# Mutating a nanobody against a stress-response A/B barrel protein

The target is a stress-response A/B barrel domain-containing protein from Rhodospirillales.

Target sequence: MAKINHVVLFGWTAEATEHQKQACAEALAGLKAIIPGLLAYSGGDQNSPEAPGQGIDFGFVMTFTDAAARDAYLPHPDHQRVIREFIAPILRQVQVFDYALTD

Starting nanobody, numbered sequentially along the chain: QVQLQESGGGLVQAGGSLRLSCAASGRDASRVNLGWFRQAPGKEREFVATVIEILGFDVYADFVKGRFTLSRDNAKNMVYLQMNSLKPEDTAVYYCGAQPASKWSLDAESFIYWGQGTQVTVSS

Here is the predicted structure of the unmutated complex.
Amino acid sequence: MAKINHVVLFGWTAEATEHQKQACAEALAGLKAIIPGLLAYSGGDQNSPEAPGQGIDFGFVMTFTDAAARDAYLPHPDHQRVIREFIAPILRQVQVFDYALTD
Amino acid sequence: QVQLQESGGGLVQAGGSLRLSCAASGRDASRVNLGWFRQAPGKEREFVATVIEILGFDVYADFVKGRFTLSRDNAKNMVYLQMNSLKPEDTAVYYCGAQPASKWSLDAESFIYWGQGTQVTVSS
């Protein structure tokens, strides 16, 4: 079964504070210790000189053991708690791009 | 190519309830995020509630305060807005909008398909 990279890009609202953004980043990183089949997490703030005007402020990559683990993650209670408590309050836009690793 | 049809609007007394329906049809009807917006006379269209399919999460505007609930029937490509404890301030034309499911944005401009709207009038 191929591993899956789950790539998510967020834009935050103008009202989002630095404290809220930091808490959200920490909550997302904390999911690695909780979510079954989540092998790796890497996330950070947008810092590309090529990104002006795209409205993307933060992004992450999660690596899952397989598609089944990725599929189980979406409805997982702890993922949904992070969405409700940390993401949704500051969320302006979100885009997802998933792909399978060939090796 | 998505067509949207709203229904369920009407006149109701304050404190009452209405259930709005949005039917999506067309080739891409199963591949959109559906959302509810409203527009009172002389005001800009404002966000009410939406489904973020890629997160499996429903988002509500702050003024909803738990009074409105989204539900859906994916087999029929239907989204419902149950509106309880209605106030005169909720009087507006309610619109169903759709945007591609692969990217979600709160901005009304990202909703590229719209229904004709359904009038909700809440009397005191």

All structures and binding outcomes here are predictions from modeled complexes, not measurements.

## Round 1: Ile52Thr/Lys103Ser/Ser105Gln/Leu106Glu

With the starting nanobody as the template (the best design so far), what does Ile52Thr/Lys103Ser/Ser105Gln/Leu106Glu do?

Predicted affinity decreases. In the template, CDR3's Lys103 rests against target Gln95, and Leu106 forms a backbone hydrogen bond with target Arg92. The mutant yields no reliable binding arrangement, so the cause cannot be traced.

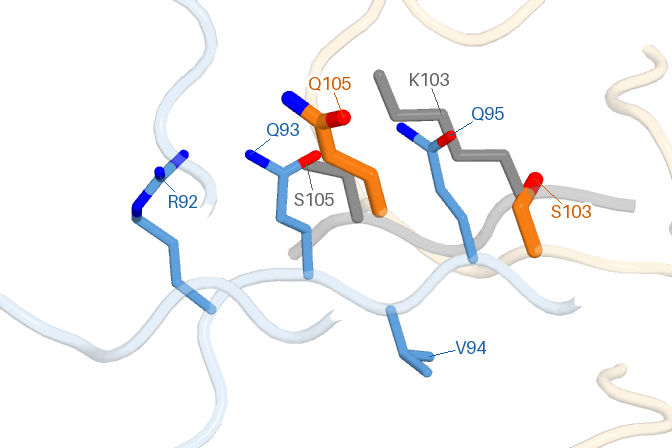
Lys103Ser and Ser105Gln near target Arg92 to Gln95, with old side chains gray, new ones orange and target residues blue. Only one of the repeated predictions is pictured each time, with dashes for its possible hydrogen bonds; some don't hold up in repeat predictions, and the text doesn't count them.

## Round 2: Ile52Val/Gly56Ser/Ser105Gly/Leu106Ile

How does Ile52Val/Gly56Ser/Ser105Gly/Leu106Ile fare?

It is predicted to bind far more weakly. Binder positions 52, 56 and 105 only graze the target beforehand, while 106 bonds through its backbone. The mutant's placement is too uncertain to show what changes.

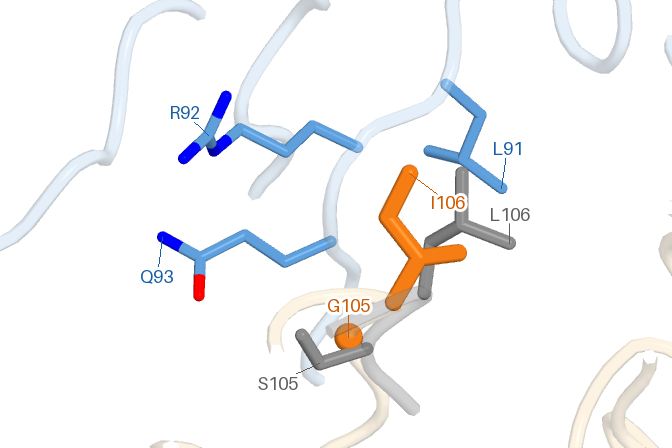
Leu106Ile and Ser105Gly beside target Leu91, Arg92 and Gln93.

## Round 3: Ile54Gln/Leu55Pro/Phe57Trp/Asp107Gly

What follows from Ile54Gln/Leu55Pro/Phe57Trp/Asp107Gly?

These mutations are expected to reduce affinity sharply. They replace three CDR2 residues that cover hydrophobic target side chains, including Ile83 and Val94, and remove the aspartate that forms a salt bridge with target Arg92. Any could matter, but no dependable complex emerges.

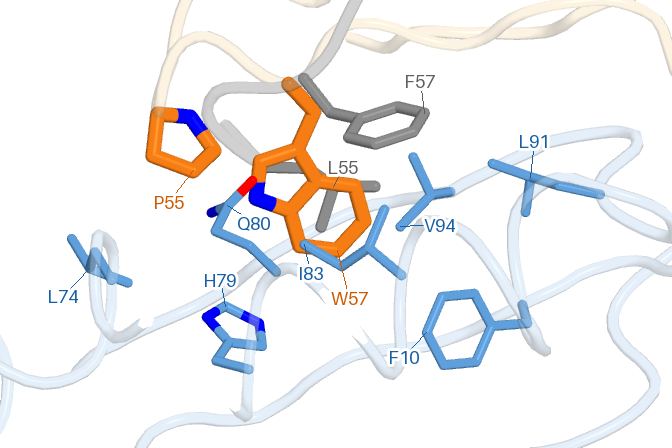
Phe57Trp and Leu55Pro near target Gln80, Ile83 and Val94.

## Round 4: Leu55Ile/Phe57Tyr/Lys103Arg

What is the effect of Leu55Ile/Phe57Tyr/Lys103Arg?

It is predicted to weaken binding. Binder Tyr57 and Arg103 keep their predecessors' contacts. Leu55, however, lies against target Ile83 and Val94 and makes a backbone hydrogen bond to Gln80, whereas Ile55 retains only Ile83. Isoleucine branches closer to the backbone and may fit less well.

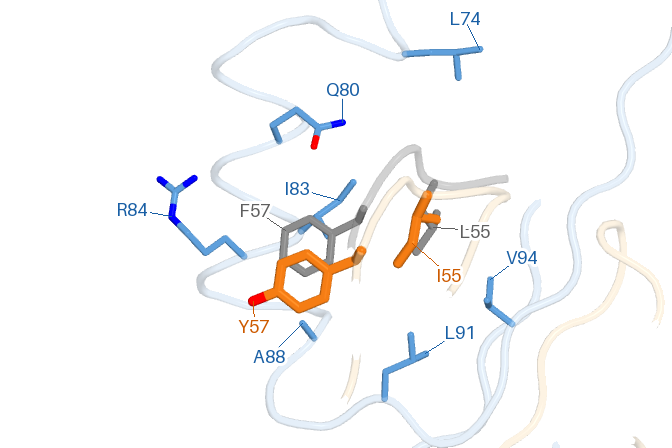
Phe57Tyr and Leu55Ile with target Gln80, Ile83, Arg84 and Val94.

## Round 5: Leu55Ile/Gly56Asn

How does Leu55Ile/Gly56Asn compare with the template?

Predicted affinity decreases. Binder Ile55 again loses target Gln80 and Val94, while Asn56, like glycine, merely brushes the target. The recurrence casts suspicion on Leu55Ile without isolating it.

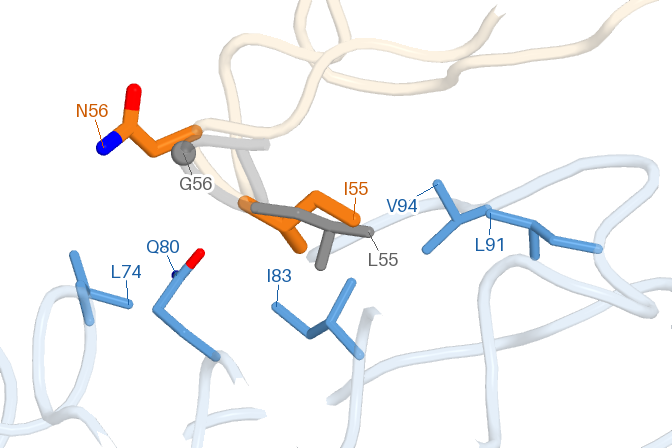
Leu55Ile and Gly56Asn near target Leu74, Gln80 and Ile83.

## Round 6: Gly56Pro/Phe57Leu/Ser102Ile/Leu106Asn

What happens with Gly56Pro/Phe57Leu/Ser102Ile/Leu106Asn?

The combination is predicted to be deleterious. Binder Phe57 spans target Ile83, Arg84 and Ala88, but Leu57 reaches only Ala88, and Leu55 slips off Val94. Pro56 and Ile102 add no firm contact to compensate, and Asn106 simply keeps the backbone bond to target Arg92.

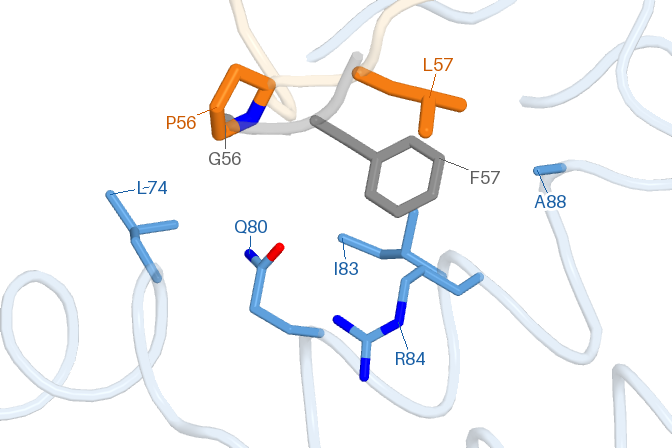
Phe57Leu and Gly56Pro near target Gln80, Ile83, Arg84 and Ala88.

## Round 7: Gly56Leu/Trp104Phe

What does Gly56Leu/Trp104Phe do to binding?

It is expected to enhance affinity, and becomes the template. Where glycine has no side chain to offer, binder Leu56 settles against target Leu74 and Pro75, plausibly burying more nonpolar surface. Phe104 gives up tryptophan's packing on target Arg92 and Gln93, but keeps Leu91, Val94 and the backbone bond to Val94.

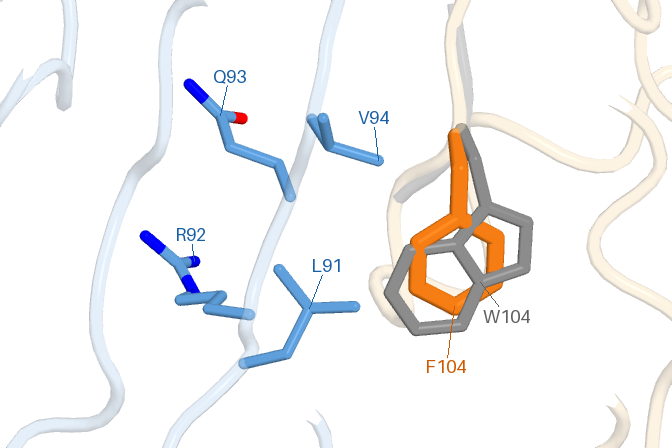
Trp104Phe against target Leu91, Arg92, Gln93 and Val94.

## Round 8: Gln99Ile/Ser102Thr/Leu106Arg

How does the new template respond to Gln99Ile/Ser102Thr/Leu106Arg?

Predicted affinity increases, and all three mutations carry forward. Binder Thr102 gains a backbone hydrogen bond with target Val96. Arg106 keeps its backbone bond to target Arg92, lies against that residue and adds a hydrogen bond to the backbone of Leu91. Position 99 makes no lasting contact.

CDR3 now pairs with the target strand at Arg92, Val94 and Val96, much as in a β-sheet. This may outweigh binder Ile54 and Leu55 losing their packing on Val94.

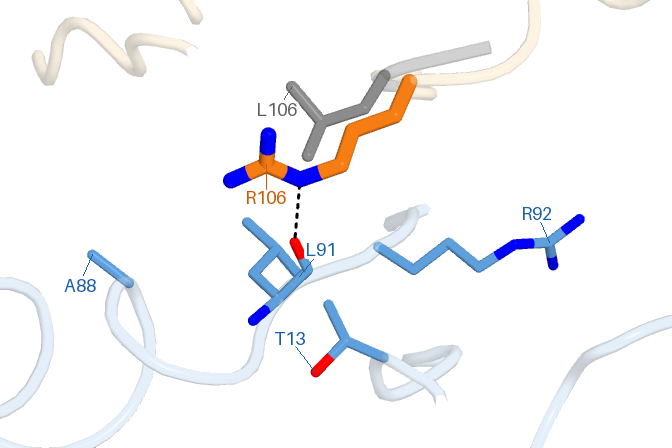
Leu106Arg near target Thr13, Ala88, Leu91 and Arg92.

## Round 9: Glu53Lys/Ile54Ala/Phe57Ile/Asp107Glu

What results from Glu53Lys/Ile54Ala/Phe57Ile/Asp107Glu?

The mutant is predicted to bind more tightly and takes over as template. The contacts hardly explain why. Binder Ala54 mostly withdraws from target Val96, Ile57 keeps only Ile83, Glu107 loses the salt bridge to Arg92, and position 53 stays off the interface. Binder Thr102 does gain packing on Val96, perhaps using room that Ile54 vacates.

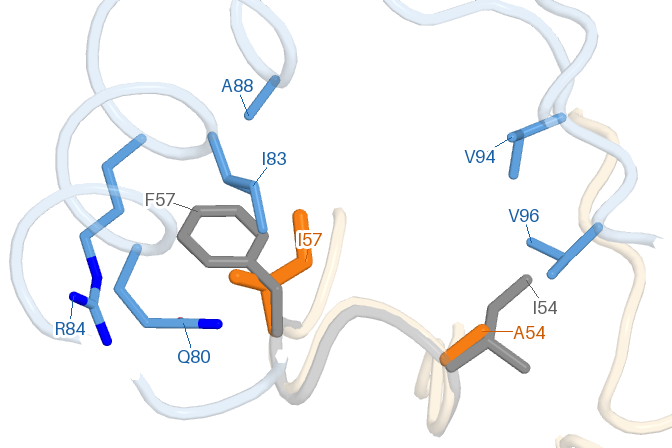
Phe57Ile and Ile54Ala near target Ile83, Arg84, Ala88 and Val96.

## Round 10: Phe104Trp/Arg106Gly

How does Phe104Trp/Arg106Gly affect the complex?

It is predicted to weaken binding. Both binder positions keep their backbone pairing, but Trp104 lacks phenylalanine's packing on target Val94, and Gly106 loses the bond to Leu91 and the packing on Arg92. Side chains thus appear to matter beyond the pairing itself.

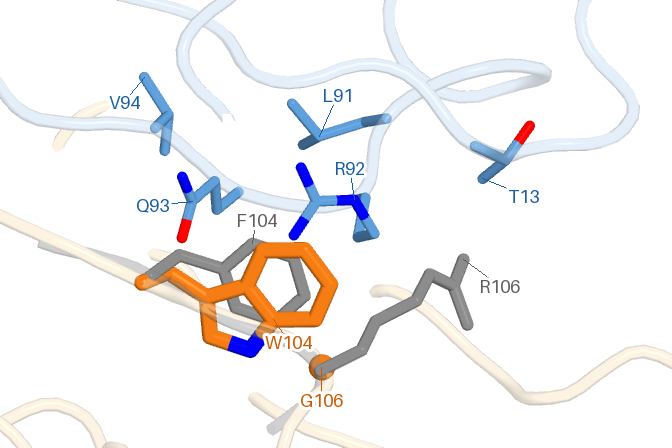
Phe104Trp and Arg106Gly along target Leu91 to Val94.

## Round 11: Ile52Phe/Thr102Tyr/Ser105Tyr/Arg106Lys

What comes of Ile52Phe/Thr102Tyr/Ser105Tyr/Arg106Lys?

Predicted affinity decreases steeply. Binder Thr102 and Arg106, which hold the two ends of the strand pairing, are both replaced, and three aromatic rings arrive. Crowding is conceivable, but the model cannot place this mutant reliably.

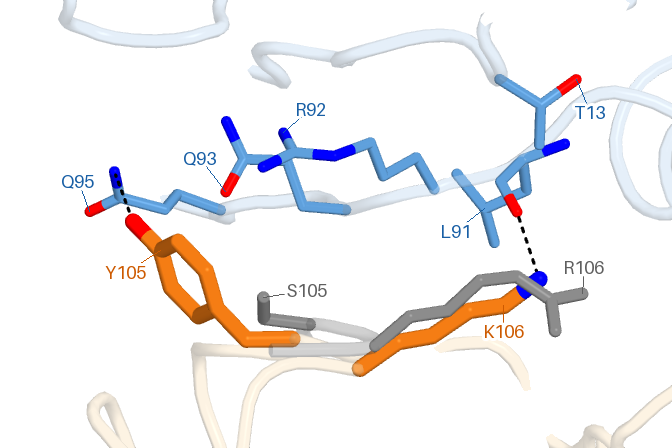
Arg106Lys and Ser105Tyr near target Leu91, Arg92, Gln93 and Gln95.

## Round 12: Thr102Ser/Ser105Tyr

What is the outcome of Thr102Ser/Ser105Tyr?

The pair is predicted to be strongly deleterious. Binder Tyr105 gains a hydrogen bond and packing with target Gln93, and Glu107 forms a salt bridge to Arg92. Yet Ser102 loses its hold on Val96, and the backbone bonds from binder 104 and 106 vanish too. The new contacts apparently cannot replace the strand pairing.

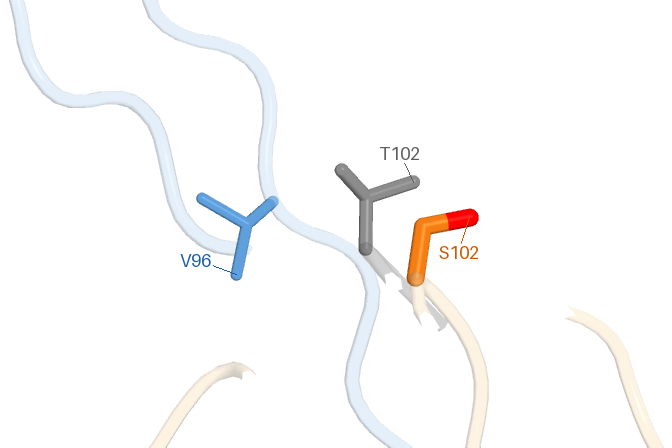
Thr102Ser beside target Val96.

## Round 13: Asn33Ser/Lys103Arg/Phe111Tyr

How does Asn33Ser/Lys103Arg/Phe111Tyr perform?

It is predicted to be beneficial and supplies the next template. Binder Arg103 rests on target Gln95 just as lysine does, and positions 33 (CDR1) and 111 (CDR3) have no stable target contact before or after. The contacts leave this gain unexplained.

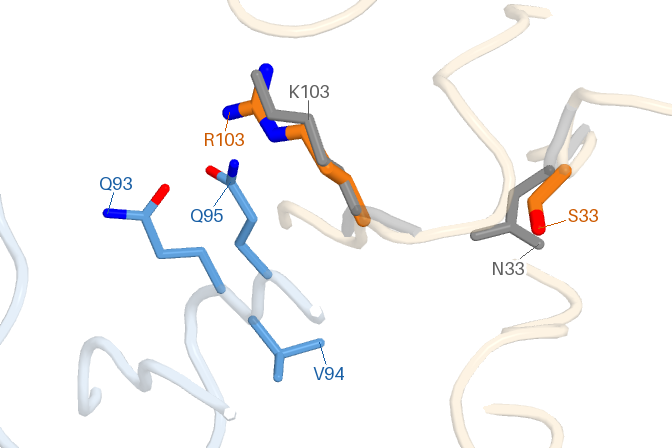
Lys103Arg and Asn33Ser, with target Gln93, Val94 and Gln95.

## Round 14: Ile52Val/Ser110Ala

What does Ile52Val/Ser110Ala change?

Predicted affinity increases, so both mutations are kept. Binder Val52 loses a faint touch on target Leu91, and position 110 stays clear of the target. Binder Leu55 regains Val94, suggesting an indirect adjustment of CDR2. Ile52Val also appears in round 2, so the accompanying residues evidently matter.

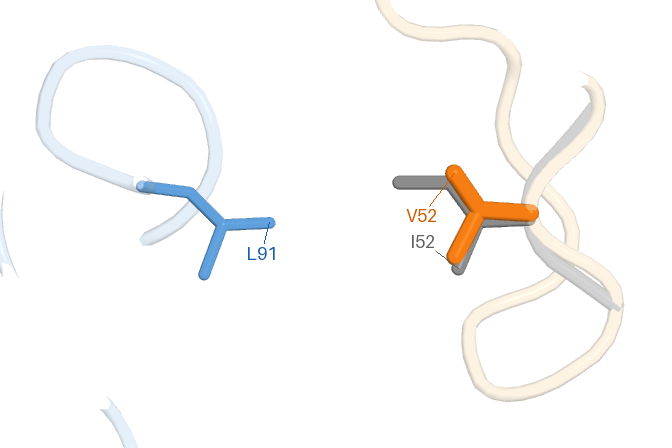
Ile52Val near target Leu91.

## Round 15: Leu55His/Thr102Leu/Phe104Thr

What happens on introducing Leu55His/Thr102Leu/Phe104Thr?

This set is expected to reduce affinity greatly. All three positions keep their backbone bonds, but packing thins. Binder His55 loses target Ile83 and Val94, Leu102 loses Val96, and Thr104 trades Leu91 and Arg92 for Val94. Binder Leu56 also leaves target Leu74. Hydrogen bonds seem insufficient without well-fitted nonpolar side chains.

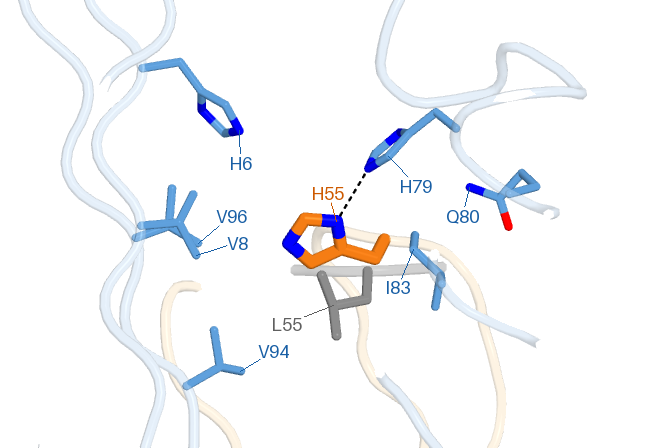
Leu55His near target Gln80, Ile83, Val94 and Val96.

## Round 16: Leu55Phe/Glu107Trp

How does Leu55Phe/Glu107Trp turn out?

It is predicted to bind more weakly. Binder Phe55 keeps leucine's contacts and adds target Phe10 and Leu91. Trp107 lies against target Arg92 but cannot make the salt bridge that Glu107 forms in this template. The lost charge may outweigh the extra packing, or the ring at 55 may fit poorly.

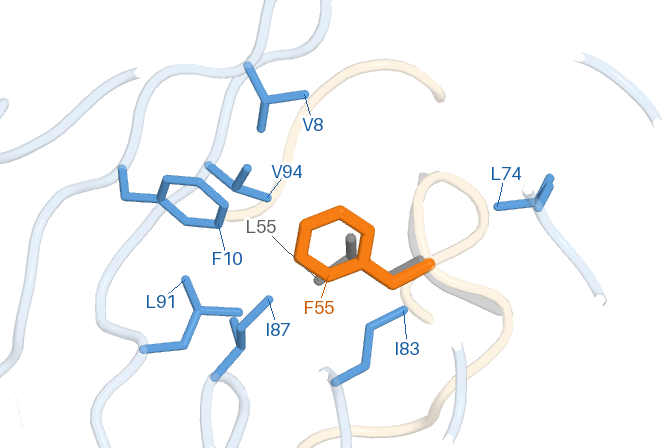
Leu55Phe among target Phe10, Ile83, Leu91 and Val94.

## Round 17: Leu55Pro/Leu56Lys/Ser105Arg

What effect does Leu55Pro/Leu56Lys/Ser105Arg have?

It is predicted to weaken binding severely, and no trustworthy complex results. Proline restricts the binder backbone where it bonds to target Gln80, and lysine brings charge to the nonpolar Leu74 and Pro75 patch. Both are plausible causes, as is Arg105 replacing a serine that grazes target Arg92.

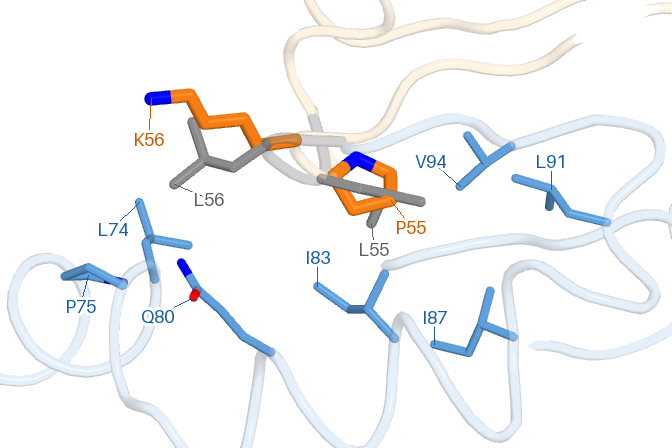
Leu55Pro and Leu56Lys near target Leu74, Pro75, Gln80 and Ile83.

## Round 18: Leu55Ile/Leu56Ile/Phe104Asn

How does Leu55Ile/Leu56Ile/Phe104Asn compare?

Predicted affinity decreases substantially. Binder Ile55 loses target Val94, Ile56 loses Pro75, and Asn104 keeps only its backbone bond. Packing on target Val96 passes from binder Thr102 to Ala54. Side-chain shape, as well as hydrophobicity, probably counts here.

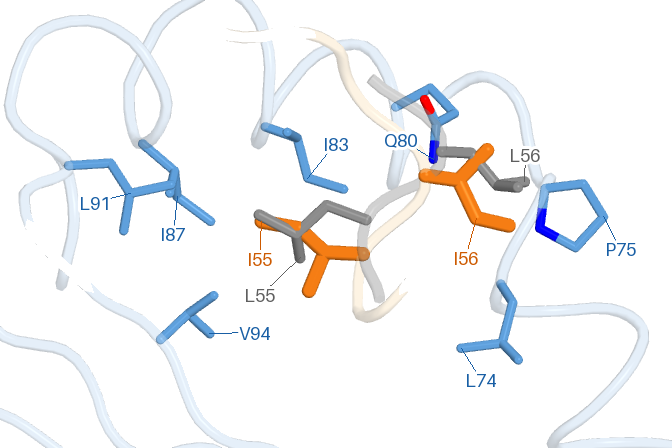
Leu55Ile and Leu56Ile near target Leu74, Pro75, Ile83 and Val94.

## What this target wants from a binder

The best design is the round 14 template, which combines the mutations of rounds 7, 8, 9, 13 and 14. It has a confidently modeled interface and is predicted to bind far more tightly than the starting nanobody.

Final sequence: QVQLQESGGGLVQAGGSLRLSCAASGRDASRVSLGWFRQAPGKEREFVATVVKALLIDVYADFVKGRFTLSRDNAKNMVYLQMNSLKPEDTAVYYCGAIPATRFSREAEAYIYWGQGTQVTVSS

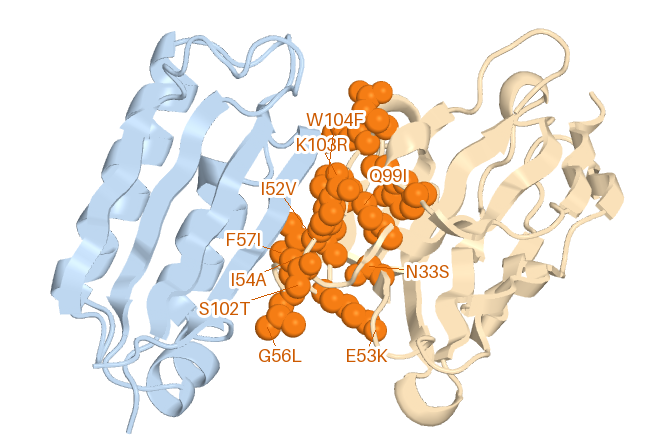
The final complex, with the target pale blue, the binder pale orange and side chains that differ from the start as orange spheres.

The predictions favor a CDR3 that pairs its backbone with the target strand, joining binder 102 to Val96, 104 to Val94 and 106 to Arg92. The preferred side chains are a compact threonine at 102 against Val96, an aromatic phenylalanine at 104 over Leu91 and Arg92, and a long, hydrogen-bonding arginine at 106 that reaches the Leu91 backbone. Binder Arg103 rests on Gln95, and an acidic residue at 107 complements Arg92.

In CDR2, they favor aliphatic side chains. Binder Leu55 covers target Ile83 and Val94 while its backbone bonds to Gln80, Leu56 covers Leu74 and Pro75, and Ile57 adds to the packing on Ile83.

They disfavor replacing binder Leu55 or Ser105, putting small polar residues at 104, and gaining side-chain contacts at the expense of strand pairing. Because every round changes several residues together, each single-position preference remains an inference.